# Side-chain replacements in a nanobody designed against a FAR1 domain-containing protein

The target was a FAR1 domain-containing protein from the fungal family Ophiocordycipitaceae, possibly a single domain of it.

Target sequence: MESLFTSKFPTYEAAIQACDDVARTQGFALAIHSKRPNARSPTSVYLRCSKGRKFVSHPDESVDESKRRRTKTQMTQCPYRLSIKKTFKGMGRNWVVSGAAEKHNHEFFPANEHRKYRNEVLAKHLGDIIKAHEAGLRPVLIAAQLHSRAEEDGEVELAAISIKDINNALARHRQQQLASQTPESMPSPNLTKQV

The site was largely helical, mixing hydrophobic side chains with polar and charged ones.

Starting nanobody: QVQLQESGGGLVQAGGSLRLSCAASGRTISDYNMGWFRQAPGKEREFVATIGAIFGFTYYTDSVKGRFTISRDNAKNTVYLQMNSLKPDDTAVYYCAAQSPESVNYKNEELFDYWGQGTQVTVSS

Predicted complex (target, then binder):
């Protein structure tokens, strides 16, 4: 990670990706903590370790009690932080990464054990998964064909995609299609002629 | 039952190219994973390439990666093997084969149920 502190990036997205690539290799995951002064036009982006998340109280507070039971969730309140800041030195490549002195307080795991990295790989293949399902393949066969491809390419994260991950992705896709349809404004009776 | 017929074999100089064709009849190739195997004199038949029915993923033996390309034309019910940068070691009888679209073992000849008669490819130095 520290080798990135001497690099300059053209965008904060490029700096985030470089941090994510190092974190993936080292066996931990990063999340965006905040963007300042706002998400649309930030001059600073703050990253945290994914195990550093803290649940914020909701007005109902029932969520906090559920989150306190999350001692089952492997959250360690990891203090590891990174900052990505826009500088005004030189034109064009003016985003820099810096870290605090804080260290990780937990063990690291291979990338395929992190939900973030599995979800990224799943999203990359989502179009193919949907096509296969629409062609009549059951999720178990979809998984098996993706695992065979993963072995061919040496992609360990794709090999870790489960049948459950596929079912959840297909369910999410169906829900997004239903949400993108306009149920109140257009039943479209003219689309159902004589079929 | 699908019936398979290879064509396009012949004699070629090292560094040359050939395109093999496998015409199918009786069934559409879109229902099958389609593959090419080869058998050199005195050797066991070996996997060359397969194209999957559903995802269209392509699989190659290491010795042909970057030189050979498997493709299909569903409208012509035909599978192709484009062979570039041919070497004397590519000399063999080439067989077209088909397997169940649900198979995940794309390289094992024992899982291919339907076979062509083969076409000879000879690469001279």
């Amino acid at each position: 990670m520290e080798s990135l502190f001497t690099s300059k990036f053209p965008t904060y997205e490029a700096a985030i990706q470089a941090c994510d690539d190092v974190a993936r290799t080292q066996g931990f995951a990063l999340a965006i903590h905040s963007k300042r002064p706002n998400a649309r036009s930030p001059t600073s982006v703050y990253l945290r370790c994914s195990k550093g998340r803290k649940f914020v109280s909701h007005p109902d507070e029932s969520v906090d009690e559920s989150k306190r039971r999350r001692t089952k969730t492997q959250m360690t309140q990891c203090p590891y932080r990174l900052s990505i800041k826009k500088t005004f030195k030189g034109m064009g490549r003016n985003w820099v990464v810096s870290g605090a002195a804080e260290k990780h307080n937990h063990e690291f795991f291979p990338a395929n054990e992190h939900r973030k990295y599995r979800n990224e790989v799943l999203a990359k293949h989502l179009g193919d998964i949907i096509k296969a399902h629409e062609a009549g393949l059951r999720p178990v066969l979809i998984a098996a064909q993706l695992h065979s491809r993963a072995e061919e390419d040496g992609e360990v994260e794709l090999a870790a995609i489960s049948i459950k991950d596929i079912n959840n992705a297909l369910a999410r896709h169906r829900q997004q299609q239903l949400a993108s349809q306009t149920p109140e404004s257009m039943p479209s009776p003219n689309l159902t002629k004589q079929v | 039952q699908v019936q398979l017929q290879e064509s396009g074999g012949g004699l070629v100089q090292a560094g040359g190219s050939l395109r093999l064709s496998c015409a199918a009849s009786g069934r559409t190739i879109s229902d099958y994973n389609m593959g090419w195997f080869r058998q050199a004199p005195g050797k066991e038949r070996e996997f060359v390439a397969t194209i999957g029915a559903i995802f269209g993923f392509t699989y190659y033996t290491d010795s042909v990666k970057g030189r050979f390309t498997i493709s299909r034309d569903n409208a012509k019910n035909t599978v192709y093997l484009q062979m570039n940068s041919l070497k004397p070691d590519d000399t063999a009888v080439y067989y077209c084969a088909a397997q169940s679209p649900e198979s995940v073992n794309y390289k094992n000849e024992e899982l291919f149920d339907y076979w062509g008669q083969g076409t000879q490819v000879t690469v001279s130095s």

All structures and outcomes here came from computation, and none was measured. Numbering runs sequentially along each chain and follows no antibody scheme.

In the starting model, the binder's CDR2 loop placed I54 against target A132 and L137, and F55 against target D128, A132, Q145 and L146. Binder F57, T58 and Y59 gathered around target R149. CDR3 met target L141, A144, Q145 and S148, while binder K65 and K107 formed salt bridges with target E152. This design was the first running best, and every replacement below was made in the binder.

## 1. F55D and V104R

Under F55D and V104R, predicted affinity went down, so the starting design stayed. F55 had rested on a patch including target A132 and L146, and V104 on target A144 and Q145. The variant could not be placed reliably. Burying charge at either spot was probably costly.

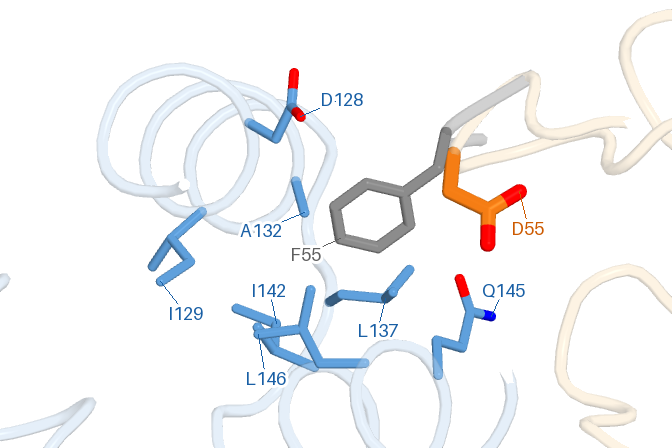
F55D overlaid on the earlier pose near target D128, A132 and L146, with the old side chain gray, the new one orange and target residues blue. In every panel, a dashed line is a polar contact in that particular model; only those that persist from model to model count as bonds in the text.

## 2. I54Y and E102G

The model estimated that I54Y with E102G boosted binding. Tyrosine kept isoleucine's contacts with target A132 and L137 and also reached K131 and A135. G102 only grazed target L141, where glutamate had packed, and binder F55 lost contact with target Q145. The ring's wider coverage may have outweighed these losses, though neither replacement was tested alone. Both entered the running best.

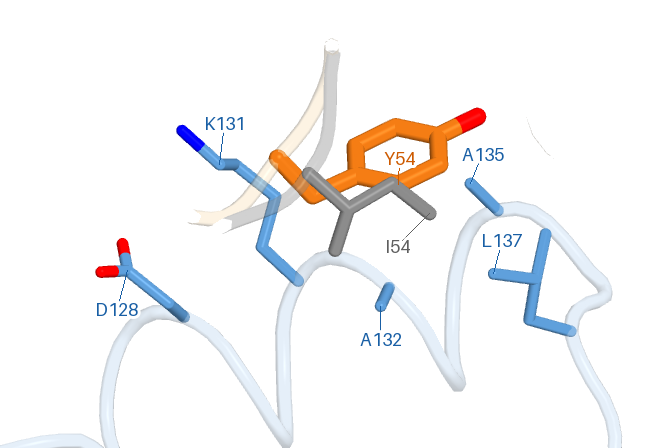
I54Y near target K131, A132, A135 and L137, with the old binder overlaid on the new pose.

## 3. G102A and Y106R

The computed verdict on G102A with Y106R was strongly detrimental, and neither was kept. G102 had only brushed target L141 and Q145, and Y106 target Q145 and S148. Such light contacts did not explain the drop, and the variant gave no dependable pose.

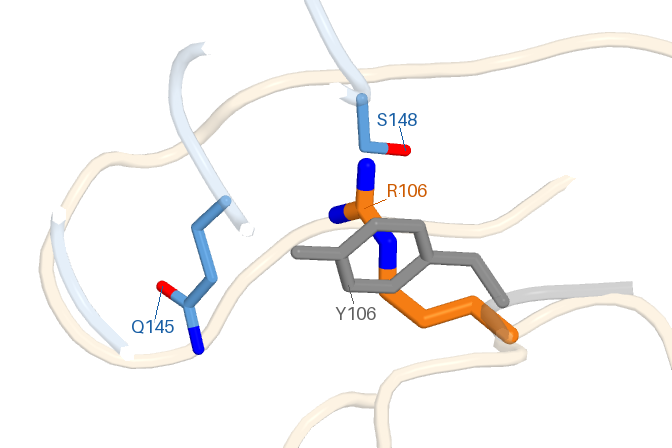
Y106R overlaid on the earlier pose beside target Q145 and S148.

## 4. Y54G and F55L

The Y54G and F55L variant was predicted to perform far worse than the running best and was dropped. Y54 had covered target K131, A132, A135 and L137, while F55 now lay against target H125, D128, I129, I142 and L146. The new contacts were uncertain, but removing both rings plausibly stripped away much of the packing surface.

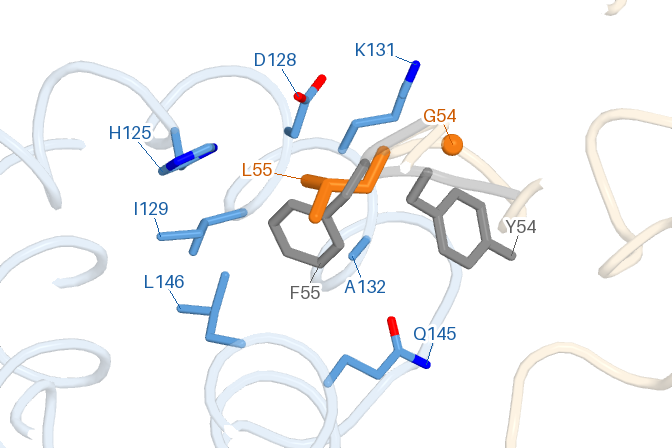
Y54G and F55L overlaid on the earlier pose near target D128, I129, K131 and A132.

## 5. F57W and T58Y

For F57W with T58Y, modelled affinity declined sharply, leaving the running best unchanged. F57 had contacted target H125, L146 and R149, and T58 had made a backbone hydrogen bond with that arginine. No trustworthy pose emerged. A bulky tyrosine might have disturbed the bond's geometry, but this pair could not separate the two effects.

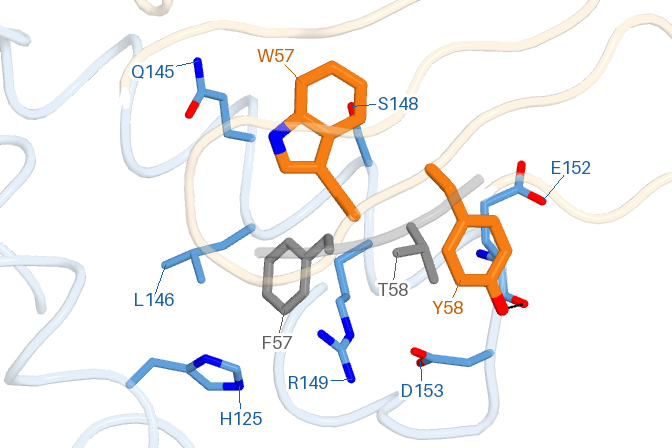
F57W and T58Y near target H125, L146, R149 and E152.

## 6. F57H and G102P

Under F57H and G102P, expected affinity fell steeply, and both were discarded. The binder's position became uncertain. Histidine offered a smaller, more polar ring where F57 had met target L146, and proline may have forced an unsuitable backbone shape where G102 had skimmed target L141 and Q145.

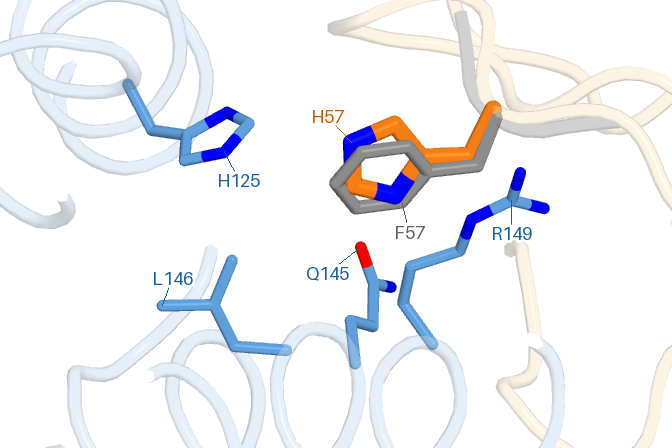
F57H overlaid on the earlier pose near target H125, Q145, L146 and R149.

## 7. Y54H and Y106H

The model estimated that Y54H with Y106H greatly diminished binding, so the running best stood. Y54 had packed broadly around target A132 and L137, whereas Y106 had hardly met the target. Histidine may have been too polar for the former patch, though no reliable structure was available to check this.

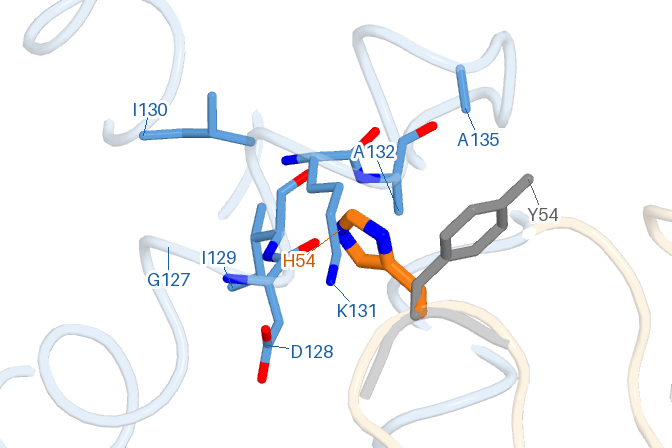
Y54H overlaid on the earlier pose near target D128, K131, A132 and A135.

## 8. D31E and K107R

D31E with K107R was computed to be about neutral and was not carried forward. E31 lost aspartate's faint contact with target A135. R107 preserved the salt bridge to target E152, suggesting that either positive side chain could serve. Binder K65 lost its own bridge to that glutamate without evident net cost.

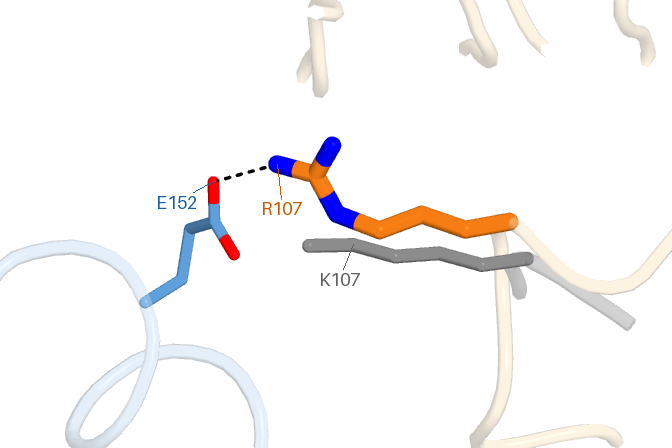
K107R beside target E152.

## 9. T58G and Y106P

The T58G and Y106P variant performed far worse than the running best in the prediction and was set aside. T58 had formed the backbone hydrogen bond with target R149, and Y106 had lightly touched target Q145 and S148. No clear binding mode remained. Glycine loosens a backbone and proline constrains it, so either could have reshaped its loop.

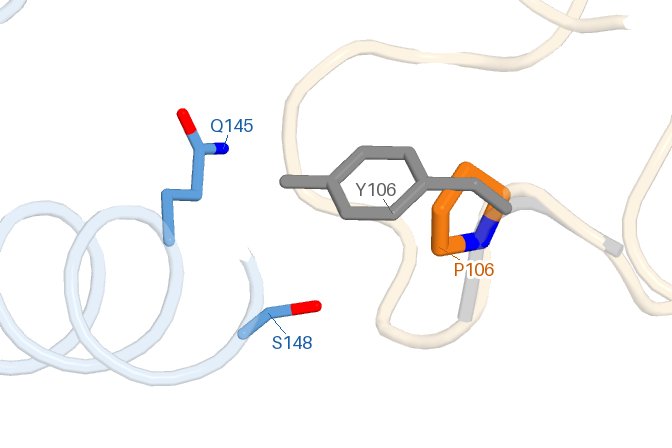
Y106P overlaid on the earlier pose beside target Q145 and S148.

## 10. F57W and V104L

For F57W with V104L, predicted affinity improved, and both joined the running best. Tryptophan retained the contacts with target H125, L146 and R149 and extended to L158. Leucine sat against target A144 and Q145, as valine had, and the bridge from binder K65 to target E152 disappeared.

Larger hydrophobic side chains probably filled the interface better, although the credit could not be divided. Because variant 5 also carried F57W, its decline now pointed toward T58Y or that particular combination.

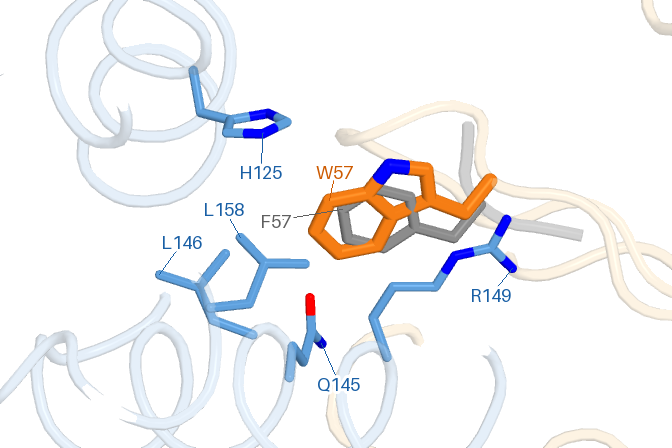
F57W among target H125, L146, R149 and L158.

## 11. P101G and L111Y

Under P101G and L111Y, computed affinity went up, and both were carried forward. G101 kept proline's backbone hydrogen bond with target Q145, and binder position 111 had no stable target contact before or after. The contacts at these positions did not explain the gain.

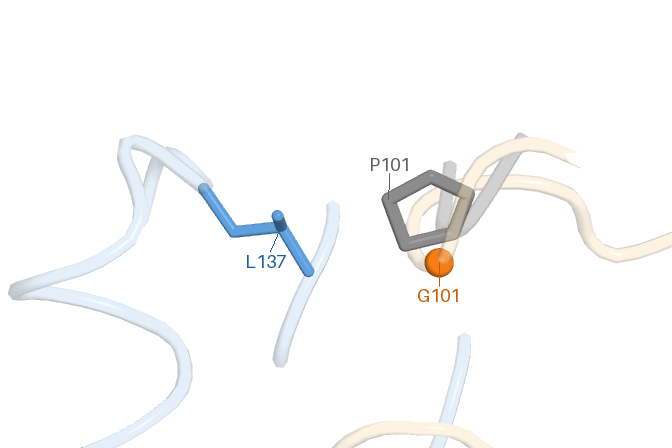
P101G shown with target L137.

## 12. Y54F and L104T

The model estimated that Y54F with L104T left binding about the same, so neither was adopted. F54 reproduced tyrosine's packing and the backbone hydrogen bond with target K131 now present in the running best, suggesting that the hydroxyl was dispensable. T104 stayed against target A144 and Q145 but missed L141, which leucine had come to reach.

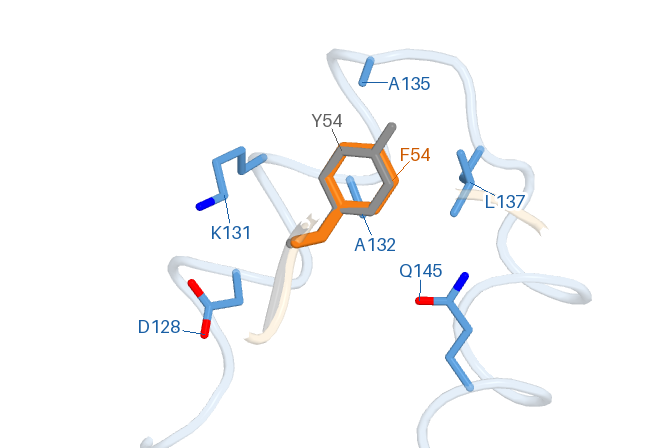
Y54F near target K131, A132, A135 and L137.

## 13. Y54D and T58I

The predicted verdict on Y54D with T58I was severely detrimental, and the pair was rejected. The variant could not be positioned with confidence. Short, charged aspartate was probably a poor substitute for a ring spanning target A132, A135 and L137. Isoleucine may also have unsettled the backbone hydrogen bond with target R149.

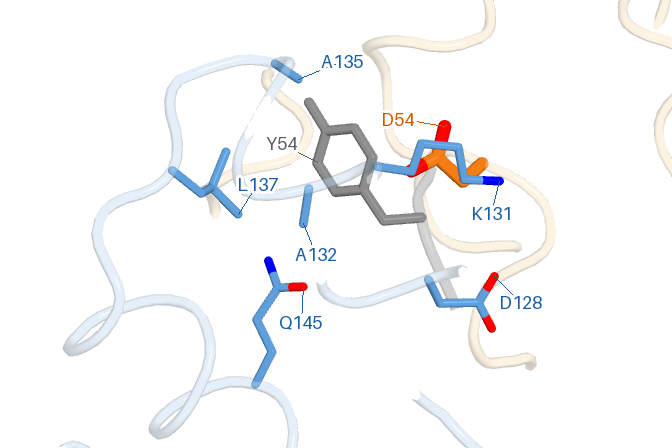
Y54D overlaid on the earlier pose near target D128, A132, A135 and L137.

## 14. Y54F and Y59T

The Y54F and Y59T variant was predicted to perform on par with the running best, which was retained. F54 kept its packing but lost the hydrogen bond with target K131. T59 still touched target E152 but, unlike tyrosine, no longer met R149. Elsewhere, binder F55 gained target Q145 and binder L104 lost target L141. A ring at binder position 59 seemed optional.

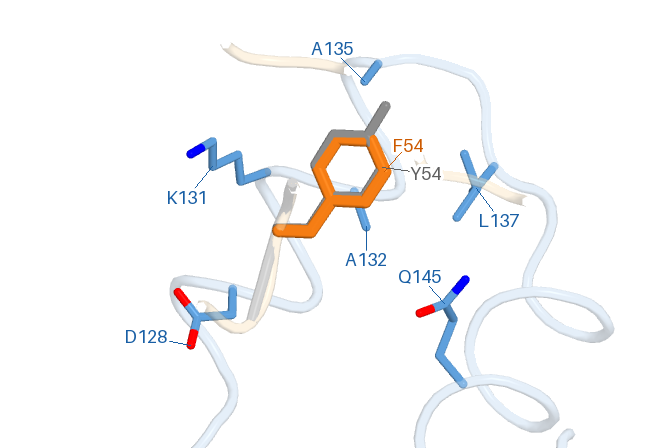
Y54F beside target D128, K131, A132, A135 and L137.

## 15. Y54D and G101I

For Y54D with G101I, modelled affinity declined greatly, and neither was kept. No credible pose was found. Aspartate again removed the ring lying over target A132 and L137, while isoleucine may have crowded the backbone hydrogen bond with target Q145. The repeated drop cast suspicion on Y54D without isolating it.

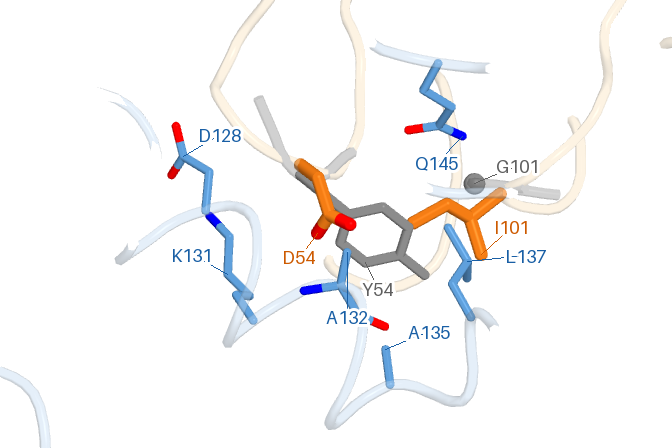
Y54D and G101I overlaid on the earlier pose near target K131, A132, L137 and Q145.

## What the predictions favored

The overall best was variant 11, carrying I54Y, F57W, P101G, E102G, V104L and L111Y. It was predicted to bind far better than the start, with moderate confidence in its interface.

Final nanobody: QVQLQESGGGLVQAGGSLRLSCAASGRTISDYNMGWFRQAPGKEREFVATIGAYFGWTYYTDSVKGRFTISRDNAKNTVYLQMNSLKPDDTAVYYCAAQSGGSLNYKNEEYFDYWGQGTQVTVSS

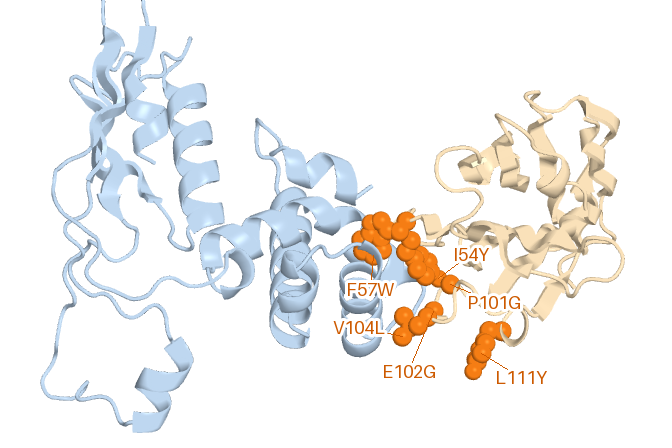
The final complex, with the target pale blue, the binder pale orange and side chains that differ from the start as orange spheres.

The predictions favored an aromatic CDR2 face on the binder: tyrosine or phenylalanine at 54 over target K131, A132, A135 and L137, phenylalanine at 55 against target D128, I129 and L146, and tryptophan at 57 across target H125, L146, R149 and L158. Binder T58, hydrogen-bonded to target R149, was best left alone, whereas binder position 59 tolerated threonine.

In the binder's CDR3, they favored glycines at 101 and 102, leucine or threonine at 104 against target A144 and Q145, and a positive side chain at 107 for target E152.

They disfavored charge at binder positions 54, 55 or 104, glycine at 54, histidine at 54 or 57, larger residues in place of the two CDR3 glycines, and every tested replacement of T58 or Y106. Because all replacements came in pairs, each preference remained an inference.